# A minibinder for a bacterial HIT domain-containing protein

The binder covered a stretch of a bacterial HIT domain-containing protein running from a short helix near the N-terminus, across exposed loops bearing nonpolar and charged side chains, to a polar site containing histidines. Every structure and binding effect described here was predicted by computation, and none was measured.

Target sequence: MTDCVFCRIIATELPADVVAEDDEFLAFRDVQPRAKTHVLIVPKLHVDNLDGWLASGGSSDRMLTFVTTIAAQEGVSGRYRLITNVGEDAGQTVPHLHWHVLAGPRLPGF

Starting binder, 79 residues: RRRYRFKRQNFRSLREIRERFRDVASFMRSFSPNITEENARDAMRRIDAAPSLDAARDAYDDIMNEFLELFASHLSDPV

All replacements were in the binder, and each mutant was built from and compared with the best design so far.

## The histidine site and the Thr12 loop

The mutant p.Arg20Asn/p.Asp23Trp/p.Asp77Ser was strongly disfavored by the calculation. It had no reliable bound structure, so only the original contacts could be read. Binder Arg20 had hydrogen-bonded to the backbone of target Thr12, Asp23 had formed a salt bridge with target Arg8, and Asp77, in the C-terminal tail, had hydrogen-bonded to target Asn85, Thr93, His98 and His100. Serine probably lacked the reach to maintain that network.

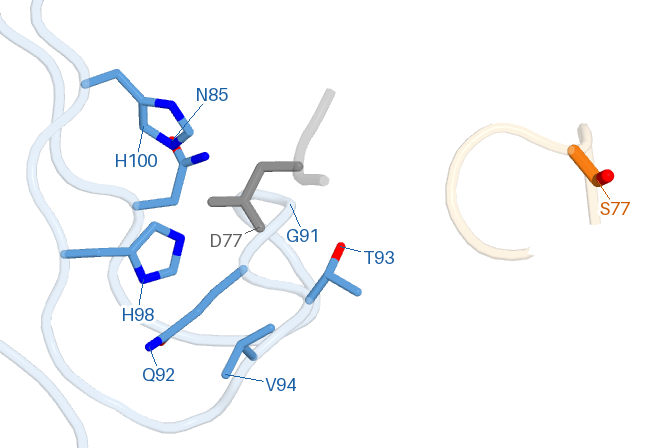
The p.Asp77Ser mutant laid onto the earlier design's pose near target Asn85, Thr93, His98 and His100, with the old side chain gray, the new one orange and target residues blue. Throughout, dashed lines are the polar contacts of just the one model drawn; the discussion ignores those that don't recur across predictions.

Predicted binding was greatly reduced by p.Arg20Lys/p.Met64Phe, whose placement was also uncertain. Lysine kept the charge in binder helix 1 but lacked arginine's broad hydrogen-bonding group. In helix 3, a rigid ring replaced the flexible methionine lying against target Pro15. Either could have spoiled the fit.

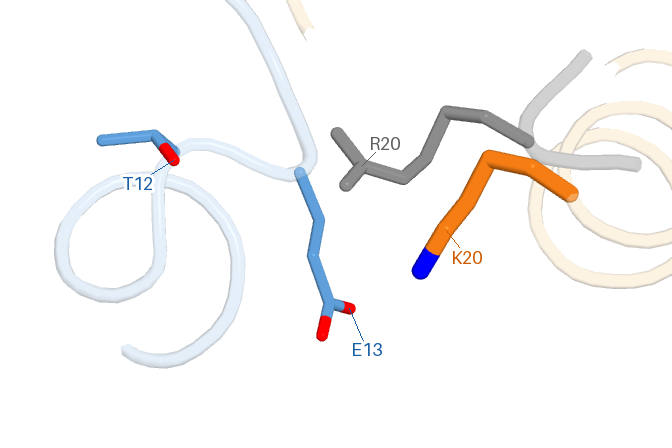
The p.Arg20Lys replacement beside target Thr12 and Glu13.

The pair p.Ala72His/p.Asp77Ala was computed to be unfavorable and gave no dependable complex. Histidine added bulk where alanine had rested on target Val31 and Gln32, while the new alanine had no side-chain acceptor to offer the target's histidines.

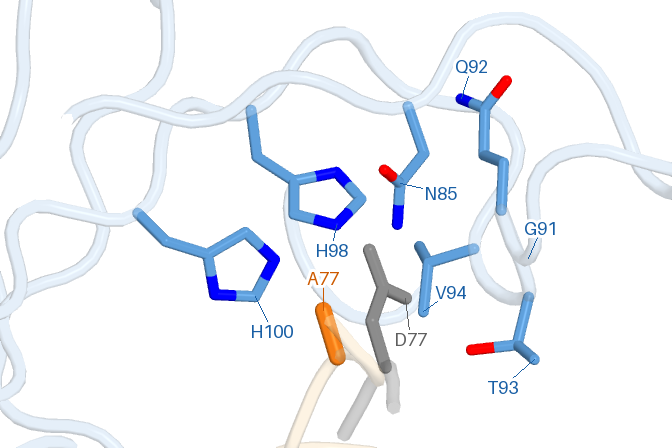
The p.Asp77Ala replacement near target Asn85, His98 and His100.

The calculation disfavored p.Arg20Gln/p.Met28Phe/p.Phe71Tyr and left its position unresolved. Glutamine removed the positive charge beside target Glu13, phenylalanine enlarged a residue touching target Leu14, and tyrosine added a hydroxyl to the ring against target Val5. Their effects could not be separated.

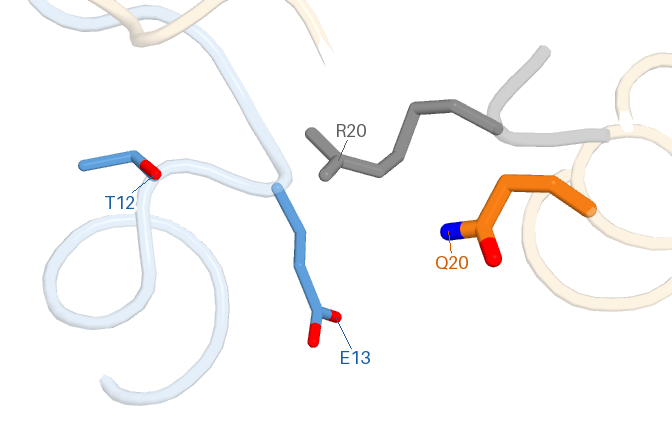
The p.Arg20Gln replacement beside target Thr12 and Glu13.

With p.Met64Gly/p.Asp77Ala, predicted binding was sharply reduced, again without a trustworthy structure. Besides the lost carboxylate in the tail, glycine removed the side chain covering target Pro15 and may have loosened helix 3.

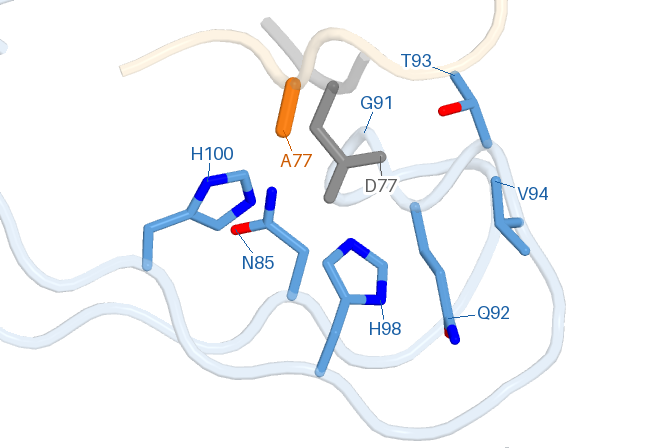
The p.Asp77Ala replacement among target Asn85, Thr93, His98 and His100.

## The face around target Val5

The mutant p.Phe27Gln/p.Met28Leu was computed to be highly unfavorable and could not be placed with confidence. In helix 1, Phe27 had spread across target Asp3, Val5, Arg8 and Leu14, with Met28 also touching Leu14. A polar amide was probably a poor substitute for the broad ring, although the leucine may have contributed.

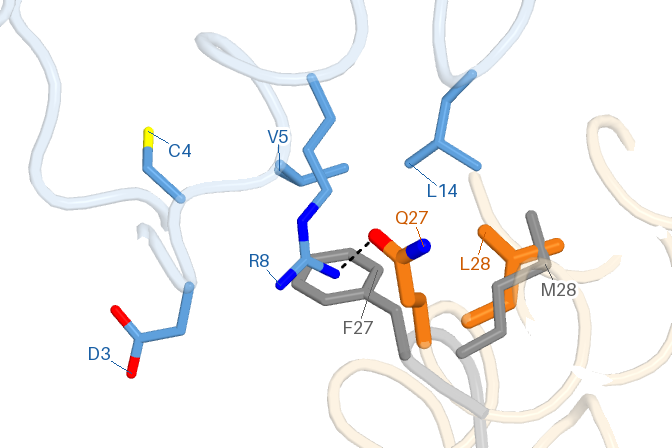
The p.Phe27Gln/p.Met28Leu replacements near target Asp3, Val5, Arg8 and Leu14.

Predicted binding was reduced for p.Asp23Ser/p.Asp77Gln, and its binding mode remained unclear. Both acids became neutral, one facing target Arg8 and the other the histidine site. Glutamine could still form hydrogen bonds, but its extra length and missing charge may have suited that site poorly.

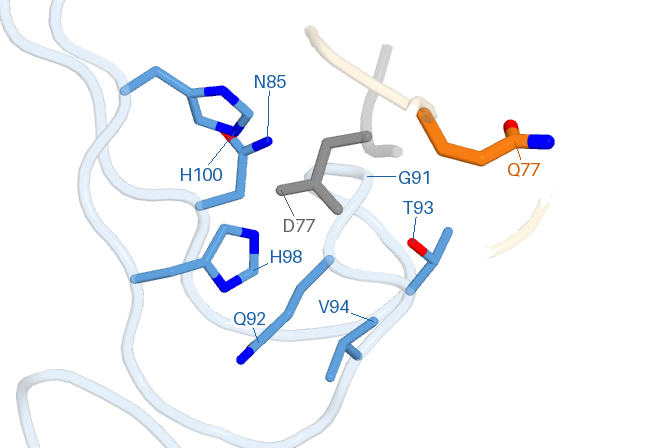
The p.Asp77Gln replacement near target Asn85, His98 and His100.

The calculation heavily disfavored p.Lys7Asp/p.Arg20Tyr/p.Leu75Ala and found no convincing arrangement for it. Aspartate reversed the charge that had paired with target Glu21, tyrosine replaced the arginine bonded to target Thr12, and alanine shortened the helix 3 side chain covering target Val5 and Val31.

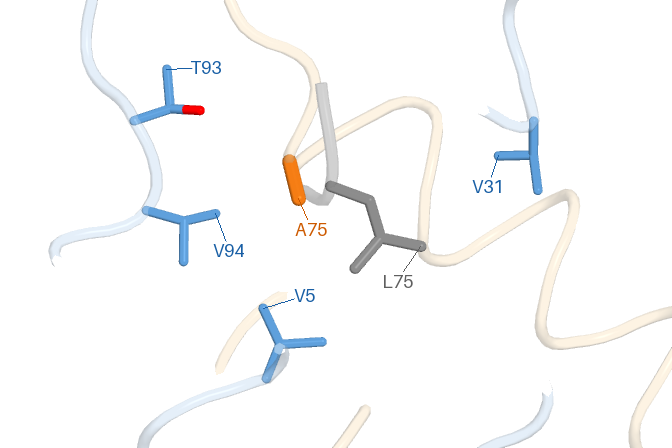
The p.Leu75Ala replacement near target Val5 and Val31.

Predicted binding was improved by p.Asn65Leu/p.Leu75Met, which became the best design so far. Leu65 lay against target Pro15, where asparagine had made no lasting contact. Met75 retained target Val5 and Val31 and also reached target Phe6, while binder Leu68 gained contact with Val31. Broader nonpolar coverage plausibly explained the gain.

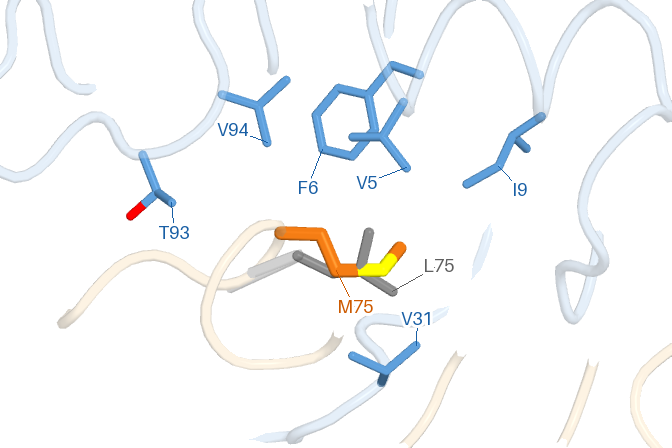
The p.Leu75Met replacement near target Val5, Phe6 and Val31.

The mutant p.Arg5Lys/p.Phe31Lys/p.Leu68Ile was favored by the calculation and carried forward. In helix 1, Lys31 formed a salt bridge with target Asp3, which phenylalanine had only grazed. Lys5 kept a backbone bond to target Ala16 but lost arginine's bond to target Val18, and Ile68 kept target Pro15 but not Val31. Since Met75 also left target Phe6, the new charge pair was the likeliest benefit, though it was not tested alone.

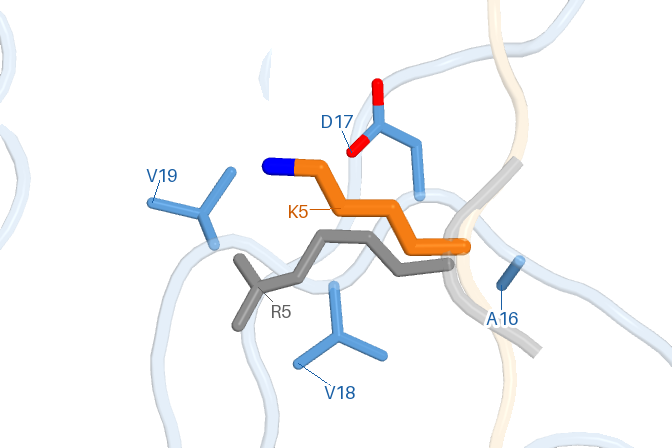
The p.Arg5Lys replacement beside target Ala16, Asp17 and Val18.

## Target Arg8 and Pro15

The combination p.Arg2Lys/p.Asp23Asn/p.Tyr60Lys was computed to be unfavorable. Asn23 exchanged the salt bridge with target Arg8 for a hydrogen bond. Lys60 lost tyrosine's faint contact with target Glu13, and neither residue at binder position 2 engaged the target steadily. These small differences did not identify a cause.

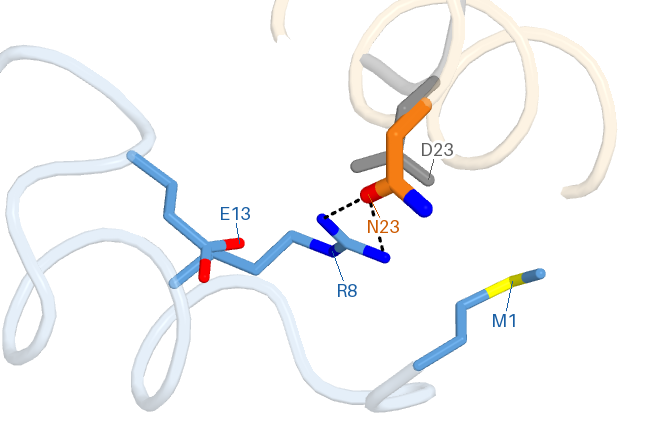
The p.Asp23Asn replacement near target Met1, Arg8 and Glu13.

Predicted binding was essentially unchanged by p.Asp23Gly/p.Leu65Met, and the mutant was not kept. Gly23 gave up the bridge to target Arg8 and only brushed target Met1, while Met65 hardly reached target Pro15. The bridge therefore seemed dispensable, perhaps because Asp23 also sat near the like-charged target Glu13.

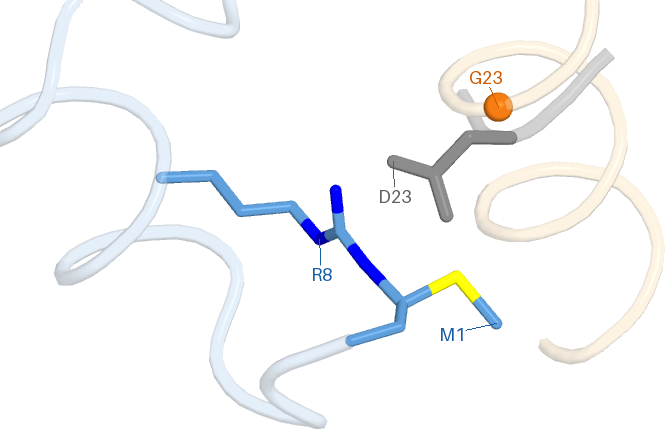
The p.Asp23Gly replacement near target Met1 and Arg8.

The calculation disfavored p.Arg3Asn/p.Ile68Trp. Tryptophan extended isoleucine's contact with target Pro15 to Ile9, Leu14 and Val31, but binder Met64 lost Pro15, and binder Ala72 and Ser76 stopped packing on target Gln32. The large ring may have gained surface by displacing its neighbors. Asn3 merely skimmed target Asp17, where arginine had made no steady contact.

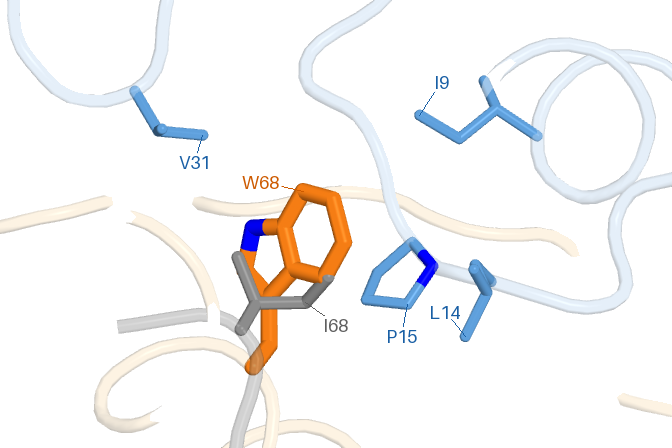
The p.Ile68Trp replacement among target Ile9, Leu14, Pro15 and Val31.

For p.Lys7Arg/p.Leu65Gln, predicted binding was improved, making it the best design so far. The contacts did not explain this. In the N-terminal loop, Arg7 gave up lysine's packing on target Thr12 and scarcely touched target Ala16, while Gln65 left target Pro15. The binder's tail also lost hydrogen bonds from Ser76 to target Gln32 and from Asp77 to target Thr93.

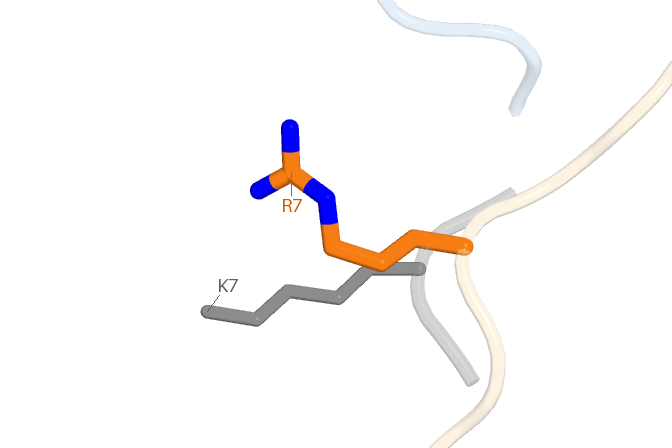
The p.Lys7Arg replacement with the old binder laid onto the new pose and no target residue close enough to draw.

## The binder's loops and adjoining helices

The mutant p.Phe6Tyr/p.Ser76Glu was computed to be strongly unfavorable. Ser76 had hydrogen-bonded to target Asp30 and, through the backbone, to target Thr93. Glutamate lost both bonds and put a negative charge beside Asp30, probably causing repulsion. Tyr6 kept target Pro15 but lost Ala16, and binder Gln9 and Arg20 no longer bonded to target Thr12.

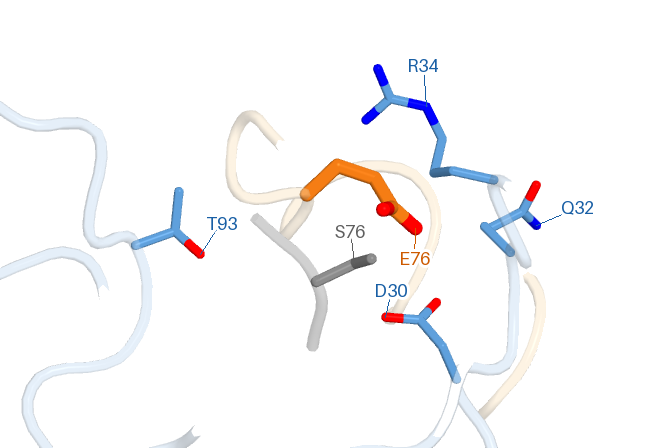
The p.Ser76Glu replacement near target Asp30, Gln32 and Thr93.

Predicted binding was much reduced by p.Arg20Asn/p.Phe27Trp/p.Ser76His. The shorter Asn20 lost the bond to target Thr12. Trp27 kept target Val5, Arg8 and Leu14 but lost Asp3, and binder Lys31 lost its bond to the Asp3 backbone. His76 preserved serine's hydrogen bonds, which pointed toward the helix 1 replacements without clearing the histidine.

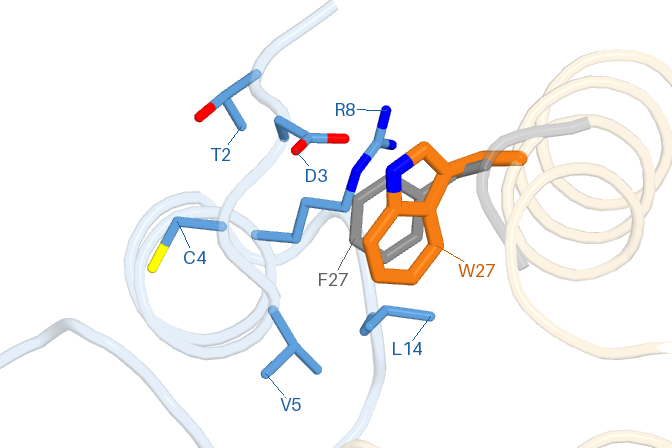
The p.Phe27Trp replacement near target Asp3, Val5, Arg8 and Leu14.

The calculation strongly favored p.Gln9Val/p.Ala59Val, and both replacements were adopted. Val9 gave up glutamine's hydrogen bond to target Thr12 and barely reached it, while position 59 in helix 3 had no steady target contact before or after. Elsewhere, binder Arg7 gained a backbone bond to target Ala16 and packing on Val18, and binder Lys31 reached target Val5. The benefit may have been indirect, through a better-seated loop or steadier fold.

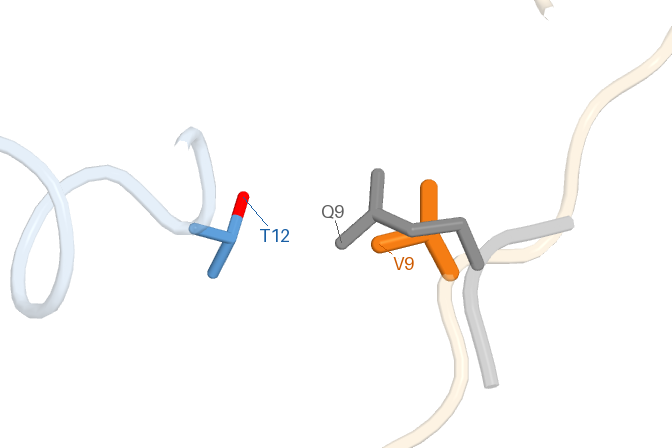
The p.Gln9Val replacement beside target Thr12.

A large reduction in predicted binding followed p.Phe27Leu/p.Ser76Asn. Leucine retained target Asp3 and Arg8 but lost the nonpolar Val5 and Leu14, and Asn76 kept target Gln32 and Thr93 but lost the bond to Asp30. Backbone bonds to target Ala16 and Thr12 also disappeared, suggesting a wider shift in fit.

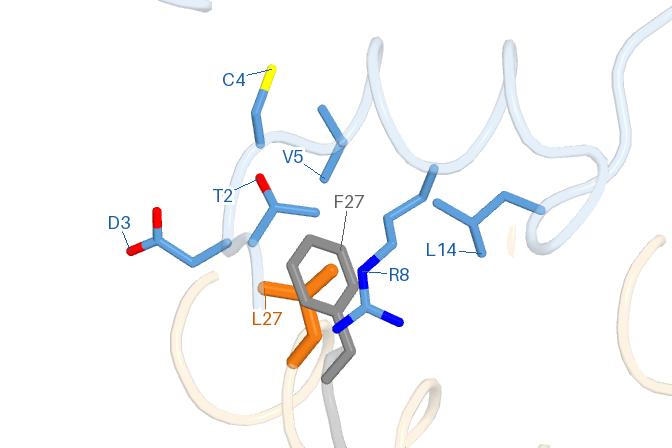
The p.Phe27Leu replacement near target Asp3, Val5, Arg8 and Leu14.

The pair p.Val9Tyr/p.Ala72Leu was markedly disfavored by the calculation. Tyr9 traded a faint contact with target Thr12 for one with Glu13. Leu72 met target Val5 and Val31 instead of Gln32, while binder Ile68 lost Val31 and Ser76 lost its bond to target Asp30. Extra bulk may have crowded the end of helix 3.

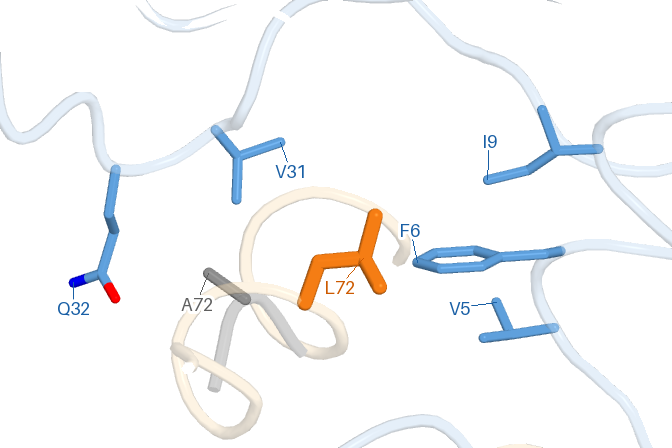
The p.Ala72Leu replacement near target Val5, Val31 and Gln32.

## The whole interface

The best design overall carried p.Arg5Lys/p.Lys7Arg/p.Gln9Val/p.Phe31Lys/p.Ala59Val/p.Asn65Gln/p.Leu68Ile/p.Leu75Met. Its predicted binding was greatly improved over the start, and its interface was modelled with confidence.

Final sequence: RRRYKFRRVNFRSLREIRERFRDVASFMRSKSPNITEENARDAMRRIDAAPSLDAARDVYDDIMQEFIELFASHMSDPV

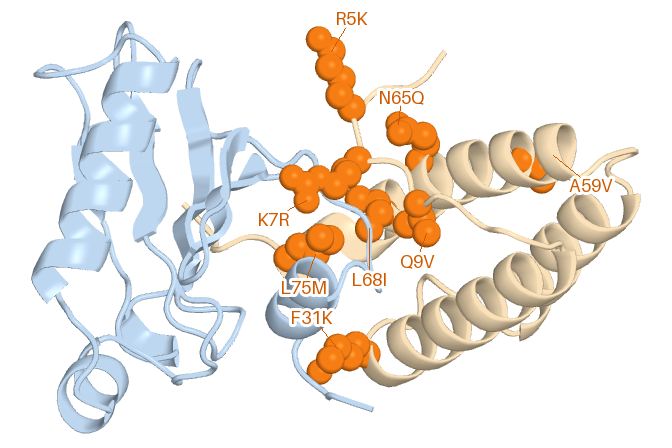
The final complex, with the target pale blue, the binder pale orange and side chains differing from the start as orange spheres.

The predictions favored nonpolar side chains of well-matched size over target Val5, Leu14, Pro15 and Val31, supplied by binder Phe6, Val24, Phe27, Met64, Ile68, Phe71 and Met75. In the tail, they favored a small hydroxyl at position 76 beside target Asp30 and a short acid at 77 for target Asn85, His98 and His100. Around the edge, they favored binder Arg20 at the target's Thr12 backbone, Lys31 opposite target Asp3, and Arg7 along target Ala16 and Val18 within reach of Glu21. Valines at binder positions 9 and 59 were favored together despite little direct contact, whereas positions 23 and 65 appeared tolerant.

The calculations argued against an acid beside target Asp30, a large ring at binder position 68, added bulk at 72, and replacing Arg20, Phe27, Met64, Ser76 or Asp77. Because every mutant combined replacements, these preferences remained inferences about individual positions.